The target was a putative restriction endonuclease domain-containing protein from Gammaproteobacteria.

Target sequence: MIALLLIEVADSSYRYDQKTKIPLYARHSIAEVWLFDLTHQSVEVYNAPQPSGYSQRQIARAGQQLSPRLLPKVVVNLTELFEP

Starting antibody Fv, with heavy chain (HC) and light chain (LC) each numbered sequentially: VH: EVQLQESGPSLVKPSQTLSLTCSVTGDTRRLLYLSWIRKFPGNKLEYMGYINLFGYAQYHPSLKSRISITRDTSKNQYYLQLNSVTTEDTATYYCASTNLRVWGAGTTVTVSS VL: DIVLTQSPATLSVTPGDSVSLSCRASQSVYSFLHWYQQKSHESPRLLIKYASTLVSGIPSRFSGSGSGTDFTLSINSVETEDFGMYFCQQSLFRPWTFGGGTKLEIK

Folding the sequences together gives this model.
């Protein structure tokens, strides 16, 4: 089992609850976490896990493309994903 | 939203490979991972594993040696293979969308000689 | 693996009764506990997400409570369409696991 990248998807009402998982993933050394918020059309990307949490966090939205750090050839088009 | 439909044989002999297909229609943009779940006689549910939008699968540890979940994004199809089946693999098999929001109708597979 | 223990295994009631179904986790799952209903010949249906959030389209007679290890699904004034199986499921740790189910049946 390889846990290099985890995908979490937040319901808008419970984005905060989903964020409580993020420190747990960092403590278990999960390399990269993507938290999708389909209501606000954003992705938070967490990298560089440490015992205290992830040291890197970025947010991306429609109009941007993202690649996982460990899978740079894979491109996710956020405009298409979030298009109504 | 997506619609999901499982297909495959209803009868498989012991020691053979069970192969199922989940066909996906509708709005697949938010299908960030696809899960396989089975329900045994006696109403026990087991989460078998999933495949994410990057094509990476993760499996239940008890099935890891004999399960494979794959996909063909051009056909919007997802596949389950379970090798070396026994009568204990008799179950109704479901595919389910991200966060298990939408489930297929299920397909019942009997493993019997 | 996180074991989810549901009780009772079977609950026999008359329509109009109010009931509570229990799910206990072998270790804390915080609020990452979800409830599903499965009627005969149907696929499972998500009722409650994150312990207490009612899913859109689910009748308000359903509610969920609890956190950590002890969770409850409540049905206020059971209706005839509510009979069937109810499962809890945790999504905190892989592998995700389901409880053994509670059968809600007509007395």
């Amino acid at each position: 089992m390889i846990a290099l990248l985890l995908i979490e998807v937040a319901d808008s009402s419970y984005r905060y609850d989903q964020k409580t998982k993020i420190p747990l993933y960092a403590r278990h050394s999960i390399a990269e976490v993507w938290l999708f918020d389909l209501t606000h059309q954003s992705v938070e990307v967490y990298n560089a896990p440490q015992p205290s949490g992830y040291s890197q966090r970025q947010i991306a939205r429609a109009g941007q493309q993202l690649s996982p750090r460990l899978l740079p050839k894979v491109v996710v088009n956020l405009t298409e994903l979030f298009e109504p | 939203e997506v619609q999901l439909q499982e297909s495959g044989p209803s009868l498989v002999k012991p020691s053979q490979t069970l192969s199922l297909t989940c066909s996906v229609t509708g709005d697949t943009r938010r299908l960030l991972y696809l899960s396989w779940i089975r329900k045994f006689p006696g109403n026990k549910l087991e989460y078998m594993g999933y495949i994410n939008l990057f094509g990476y699968a993760q499996y239940h540890p008890s099935l890891k040696s004999r399960i494979s979940i794959t996909r063909d994004t051009s056909k919007n199809q997802y596949y389950l293979q379970l090798n070396s089946v026994t009568t204990e693999d008799t179950a109704t098999y479901y595919c389910a969308s991200t966060n298990l929001r939408v489930w297929g109708a299920g397909t019942t597979v009997t493993v019997s000689s | 693996d996180i074991v989810l223990t549901q009780s009772p295994a079977t609950l026999s009631v008359t329509p109009g009764d109010s009931v509570s179904l229990s799910c206990r986790a072998s270790q804390s799952v915080y609020s990452f506990l979800h409830w599903y209903q499965q009627k005969s010949h149907e696929s499972p249906r998500l009722l409650i997400k994150y312990a207490s959030t009612l899913v859109s389209g689910i009748p308000s007679r359903f509610s969920g409570s609890g956190s950590g290890t002890d969770f409850t699904l409540s049905i206020n004034s059971v209706e005839t369409e509510d009979f069937g199986m109810y499962f809890c499921q945790q999504s905190l740790f892989r592998p995700w696991t389901f409880g053994g189910g509670t059968k809600l049946e007509i007395k």

All structures and outcomes here come from prediction, not from measurement.

## Mutant 1

HC Arg30→Ile/Phe54→Trp replaced an arginine that grazed target Leu38 and a phenylalanine nestled among target Leu5, Trp34, Pro68, Leu71, Val74 and Val76. The modelled interface deteriorated sharply, leaving no reliable pose. Tryptophan may have been too bulky for that hydrophobic pocket, although losing the arginine could also have mattered.

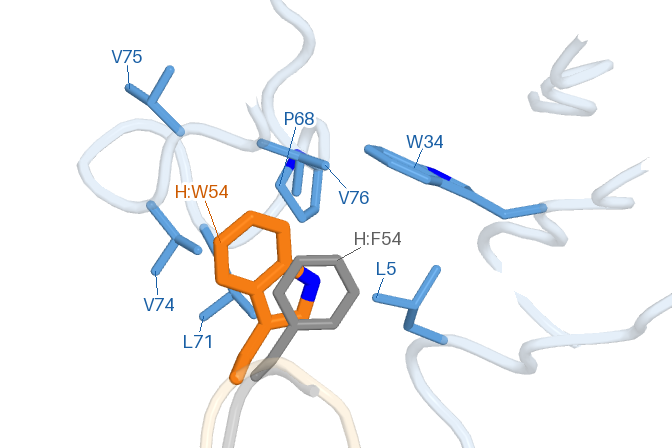
HC Phe54→Trp, with the old side chain gray, the new one orange, and target residues including Leu5, Trp34 and Val74 blue, overlaid on the earlier pose. Dashes in these pictures mark polar contacts in a single prediction; only those that persist from model to model count as bonds in the text.

## Mutant 2

HC Phe54→Tyr/LC Phe32→Asn altered the same pocket residue and a ring lying against target Asp17, Gln18 and Lys21. Relative to the start, the modelled interface deteriorated badly, and the antibody could not be placed with confidence. Burying a hydroxyl and removing aromatic packing were both plausible costs.

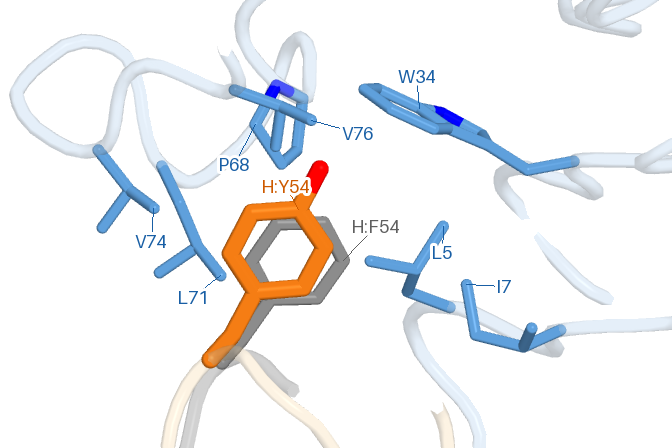
HC Phe54→Tyr near target Leu5, Trp34 and Val76, overlaid on the earlier pose.

## Mutant 3

LC Phe32→Tyr/Leu92→Val added a hydroxyl to the ring beside target Asp17 and shortened a leucine resting on target Leu24. The modelled interface improved greatly, and this became the working design. LC Tyr32 hydrogen-bonded to target Asp17 and packed along helical Tyr16, Thr20 and Lys21, while LC Val92 made little contact. The LC Ser31 backbone gained a bond to target Tyr16, and LC Tyr50 left target Tyr14 and Gln18. A better fit along the helix seemed likely, though neither change was tested alone.

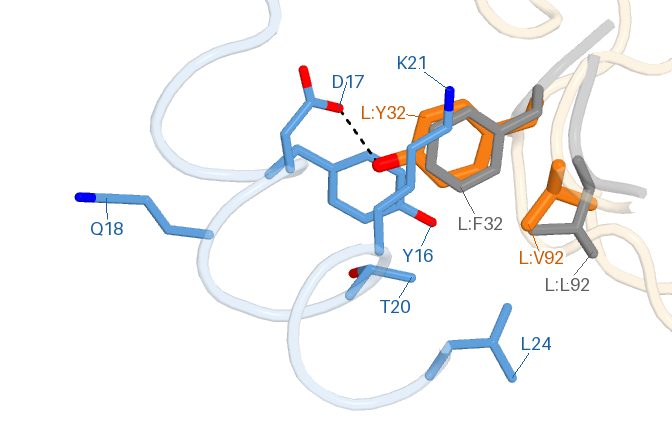
LC Phe32→Tyr/Leu92→Val with target Tyr16, Asp17, Lys21 and Leu24.

## Mutant 4

HC Arg30→His/LC Tyr32→Glu exchanged the arginine, now against target Leu38, and the tyrosine bonded to target Asp17. A large deterioration of the modelled interface followed, with no dependable pose. Glutamate would have lost the ring's packing and might have repelled the aspartate.

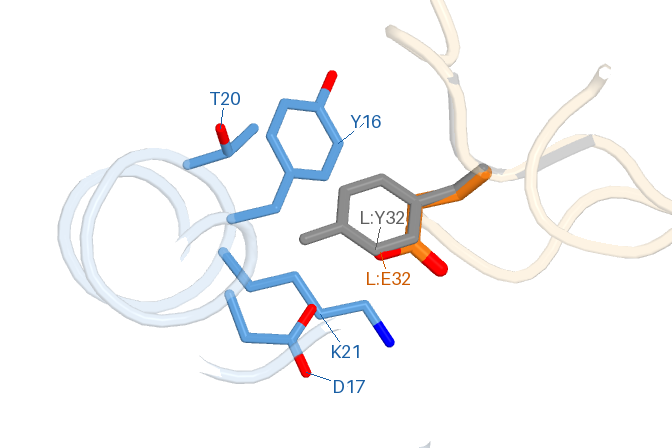
LC Tyr32→Glu near target Asp17 and Lys21, overlaid on the earlier pose.

## Mutant 5

HC Arg29→Lys/LC Tyr32→Phe replaced an arginine touching target Pro84 and removed the hydroxyl bonded to target Asp17. The modelled interface deteriorated. The lysine only skimmed the target, the phenylalanine returned to its starting contacts, and LC Ser31 lost target Tyr16. Since LC Val92 remained, this suggested that the hydroxyl helped set the position on the helix.

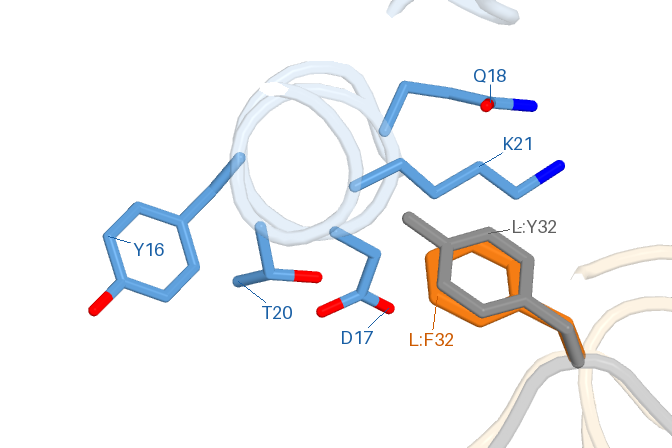
LC Tyr32→Phe with target Tyr16, Asp17 and Gln18.

## Mutant 6

LC Tyr30→Gly/Tyr32→Phe altered two rings that both contacted target Thr20. Here too the modelled interface deteriorated. Glycine made no lasting contact, and the bonds to target Tyr16 and Asp17 again disappeared, consistent with a role for the missing hydroxyl.

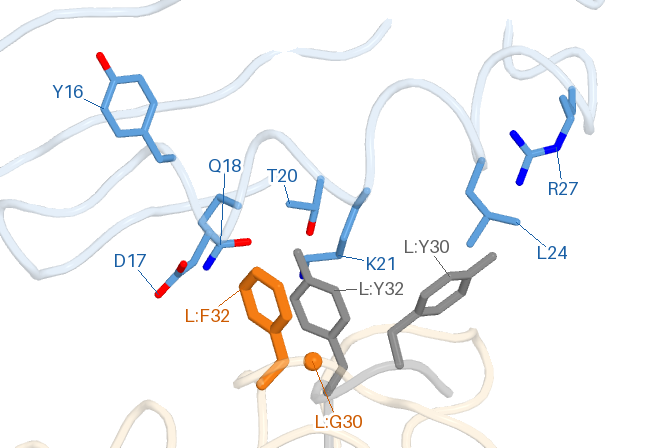
LC Tyr30→Gly/Tyr32→Phe with target Asp17, Thr20 and Leu24.

## Mutant 7

HC Arg30→Glu/Tyr56→Leu reversed the charge beside target Leu38 and replaced a ring that brushed target Leu4 and Leu5. The modelled interface deteriorated severely, and the pose became uncertain. Such sparse contacts did not explain so large a loss.

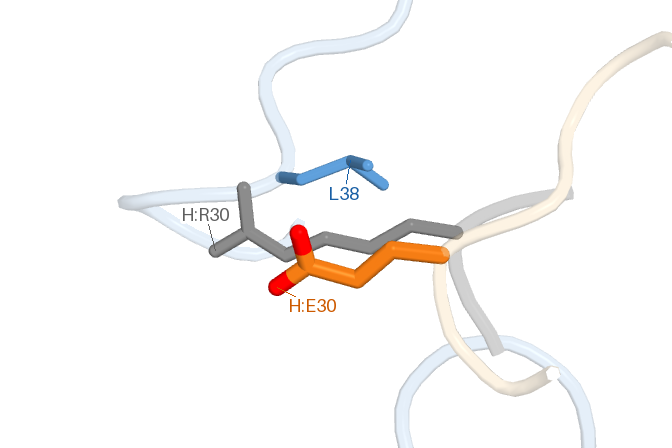
HC Arg30→Glu near target Leu38, overlaid on the earlier pose.

## Mutant 8

HC Tyr33→Phe/LC Tyr50→Phe took hydroxyls from one ring near target Ile7 and Val9 and another hydrogen-bonded to target Ser13. The modelled interface was essentially unchanged, so neither change was kept. HC Phe33 packed against target Val9, LC Phe50 stayed on Ser13, and HC Arg30 gained a salt bridge to target Asp11. Neither hydroxyl appeared essential.

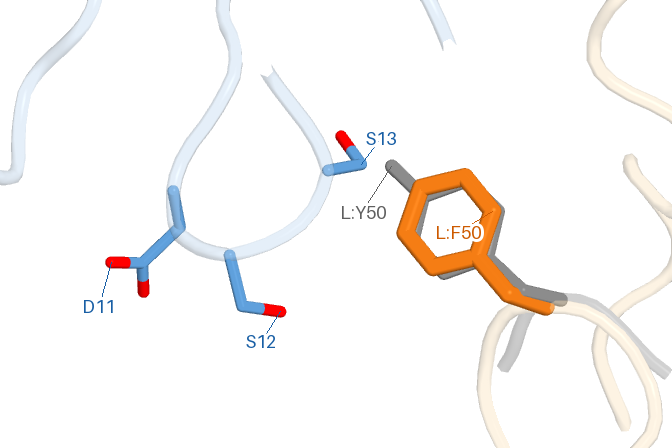
LC Tyr50→Phe with target Asp11, Ser12 and Ser13.

## Mutant 9

HC Tyr50→Leu/LC Tyr32→Lys replaced a tyrosine lightly touching target Leu5 and Leu6 and the one bonded to target Asp17. The result was a steep deterioration of the modelled interface, without a trustworthy pose. Positive charge near the aspartate was perhaps no substitute for a ring, though the HC change may have contributed.

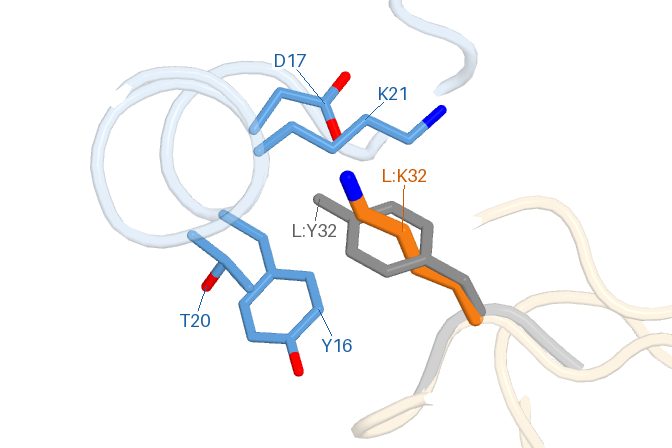
LC Tyr32→Lys near target Asp17 and Lys21, overlaid on the earlier pose.

## Mutant 10

LC Tyr30→Phe/Tyr32→Gln involved the two rings on target Thr20 again. The modelled interface deteriorated greatly. LC Phe30 kept that contact, while LC Gln32 hydrogen-bonded to target Gln18 and the Asp17 backbone, and LC Tyr50 lost target Ser13. Polar bonds apparently could not replace broad aromatic packing on the helix.

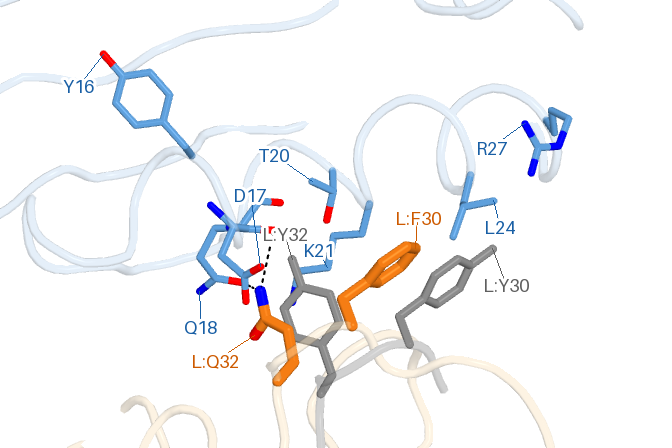
LC Tyr30→Phe/Tyr32→Gln with target Asp17, Gln18 and Thr20.

## Mutant 11

LC Ser31→Leu/Val92→Gln enlarged a serine against target Tyr16 and a valine just reaching target Lys21, Leu24 and Tyr25. The modelled interface deteriorated drastically, and no convincing pose emerged. Either larger side chain might have crowded the helical surface.

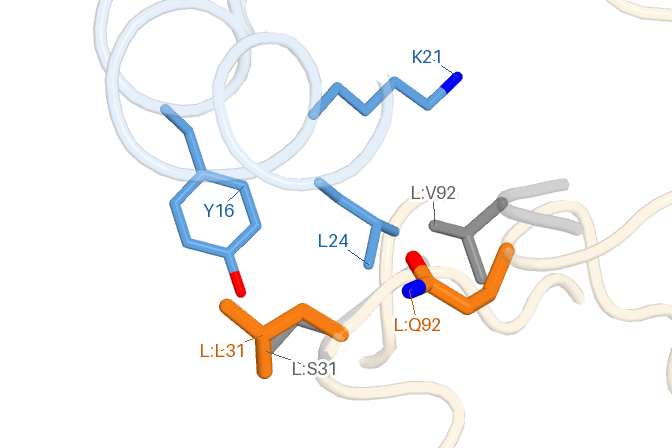
LC Ser31→Leu/Val92→Gln near target Tyr16, Lys21 and Leu24, overlaid on the earlier pose.

## Mutant 12

HC Leu53→Phe/Gln58→Met replaced a leucine on target Ile7 and a glutamine bonded to the target Leu5 backbone. The modelled interface improved, and both changes entered the working design. HC Phe53 reached target Phe36, Val76 and Leu81, HC Met58 lay against target Ala3, and the LC Val92 backbone gained a bond to target Tyr25. The ring probably filled the hydrophobic patch better, but its share could not be separated from methionine's.

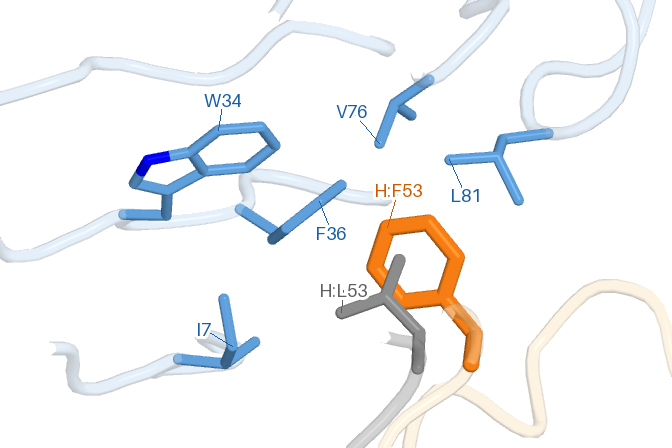
HC Leu53→Phe with target Ile7, Phe36, Val76 and Leu81.

## Mutant 13

HC Phe54→Val/LC Ser91→Tyr shrank the residue among target Leu5, Ile7, Pro68, Val74 and Val76 and enlarged one whose backbone bonded to target Lys21. This time the modelled interface deteriorated heavily. The tyrosine kept that bond and added packing, but the valine retained only target Val74. An underfilled pocket was the likelier cause.

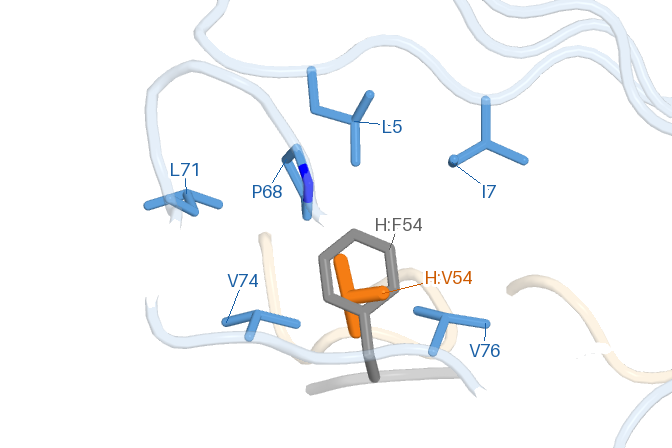
HC Phe54→Val with target Leu5, Ile7, Val74 and Val76.

## Mutant 14

HC Asn52→Pro/LC Tyr50→Leu exchanged an asparagine grazing target Ile7 and the tyrosine bonded to target Ser13. An improvement in the modelled interface made this the working design. Both new residues made only faint contact, but elsewhere HC Leu32 gained packing with target Leu81, HC Phe54 with target Trp34, and LC Tyr32 with target Asp17. Proline may have steadied the loop carrying HC Phe53 and Phe54, though the leucine could also have helped.

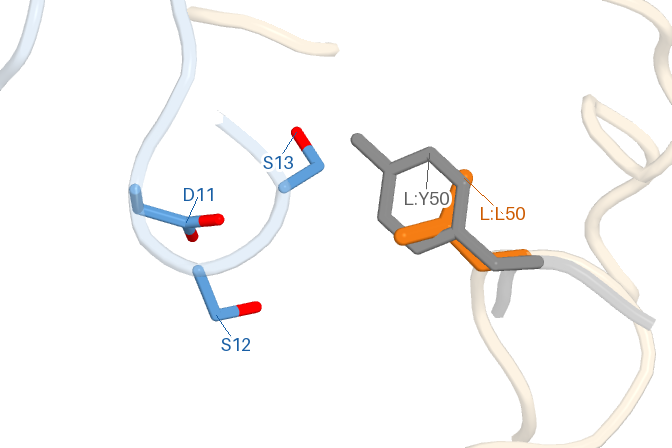
LC Tyr50→Leu with target Asp11, Ser12 and Ser13.

## Mutant 15

HC Phe53→Asn/LC Phe93→Tyr altered the ring on target Phe36, Val76 and Leu81 and another on target Leu24. The modelled interface deteriorated sharply, leaving the placement unresolved. A small polar amide probably suited the hydrophobic patch poorly, whatever the added hydroxyl did.

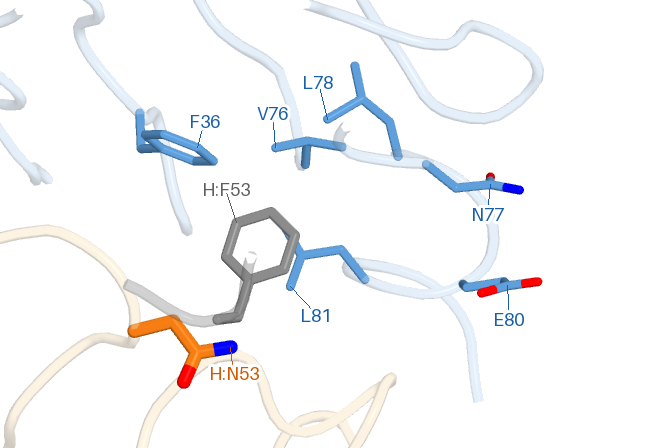
HC Phe53→Asn with target Phe36, Val76 and Leu81.

## Mutant 16

HC Arg30→Val/Met58→Tyr replaced the arginine on target Leu38 and a methionine by then only brushing target Leu5 and Ile7. With these changes the modelled interface deteriorated. Neither new residue held a contact, and hydrogen bonds from LC Val92 to target Tyr25 and from LC Arg94 to the target Ile7 backbone were lost. The disturbance seemed to spread across both chains.

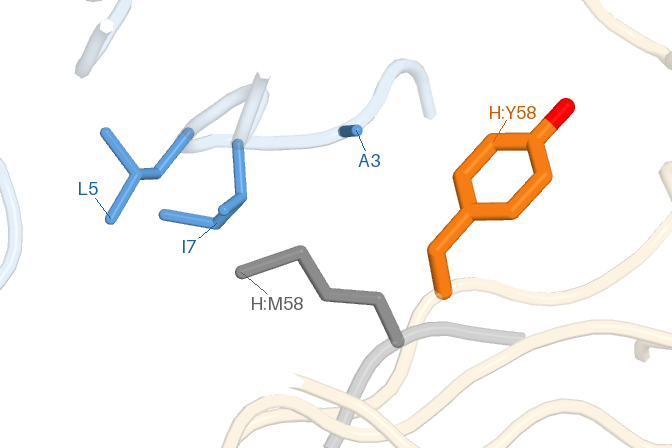
HC Met58→Tyr with target Ala3, Leu5 and Ile7.

## Mutant 17

HC Leu32→Ala/Phe53→Glu trimmed a leucine contacting target Val9, Phe36, Leu38 and Leu81 and put a charge in place of the ring sharing that patch. The modelled interface deteriorated severely, with no credible pose. Lost packing and a carboxylate among nonpolar groups were both likely penalties.

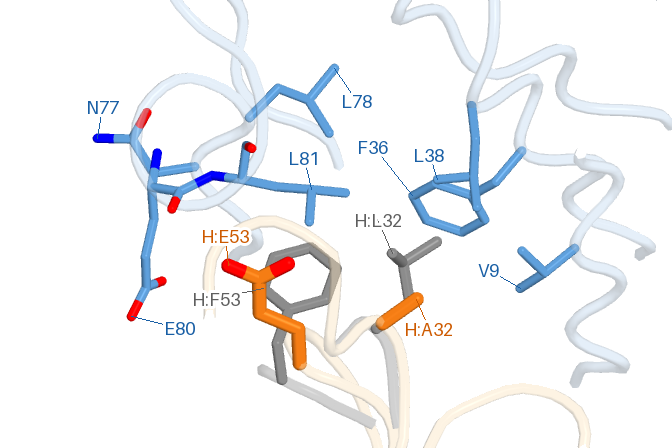
HC Leu32→Ala/Phe53→Glu near target Val9, Phe36 and Leu81, overlaid on the earlier pose.

## Mutant 18

HC Tyr33→Phe/LC Leu50→His altered a ring now packed against target Val9 and a leucine scarcely reaching target Ser13. The modelled interface held about level, and the working design stayed as it was. The phenylalanine kept target Val9 and the histidine rested on Ser13, again suggesting two tolerant positions.

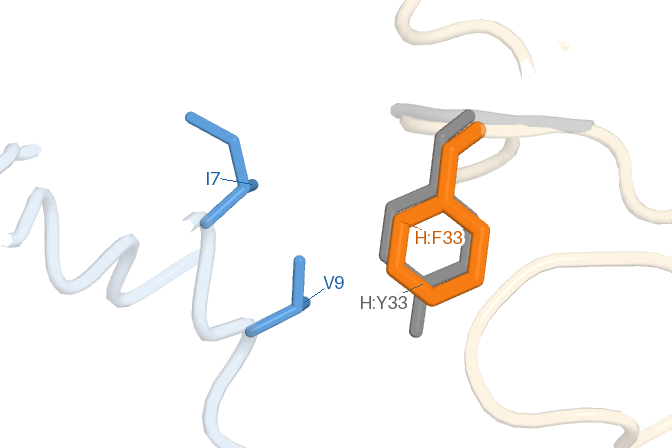
HC Tyr33→Phe with target Ile7 and Val9.

## What the predictions favored

Mutant 14 was the best overall, with a modelled interface greatly improved over the start. It carried HC Asn52→Pro/Leu53→Phe/Gln58→Met and LC Phe32→Tyr/Tyr50→Leu/Leu92→Val.

Final sequence: VH: EVQLQESGPSLVKPSQTLSLTCSVTGDTRRLLYLSWIRKFPGNKLEYMGYIPFFGYAMYHPSLKSRISITRDTSKNQYYLQLNSVTTEDTATYYCASTNLRVWGAGTTVTVSS VL: DIVLTQSPATLSVTPGDSVSLSCRASQSVYSYLHWYQQKSHESPRLLIKLASTLVSGIPSRFSGSGSGTDFTLSINSVETEDFGMYFCQQSVFRPWTFGGGTKLEIK

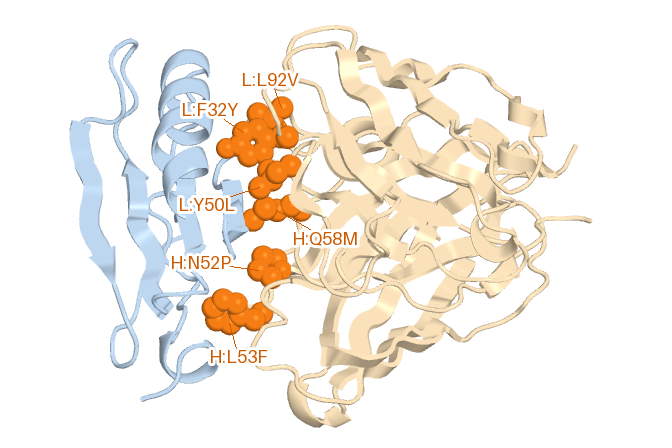
The final complex, with the target pale blue, the binder pale orange and side chains differing from the start as orange spheres.

The predictions favored well-sized hydrophobic residues over the target's strands and neighboring surface: leucine at HC 32 and phenylalanine at HC 53 around target Phe36 and Leu81, and phenylalanine at HC 54 against target Leu5, Ile7, Trp34, Val74 and Val76. On the helical face they favored tyrosine at LC 32, combining a ring with a hydrogen bond to target Asp17, alongside an aromatic LC 30 and compact residues at LC 31 and 92. Polar anchors included HC Asn99 on the target Val9 backbone and LC Lys49 paired with target Asp11.

LC 50 accepted several side chains, and HC 33 either tyrosine or phenylalanine. Because changes came in pairs, individual penalties remained inferences, but the predictions disfavored mutants that replaced HC Arg30, removed the ring at LC 32, made HC 53 polar or charged, or made HC 54 smaller, larger or more polar.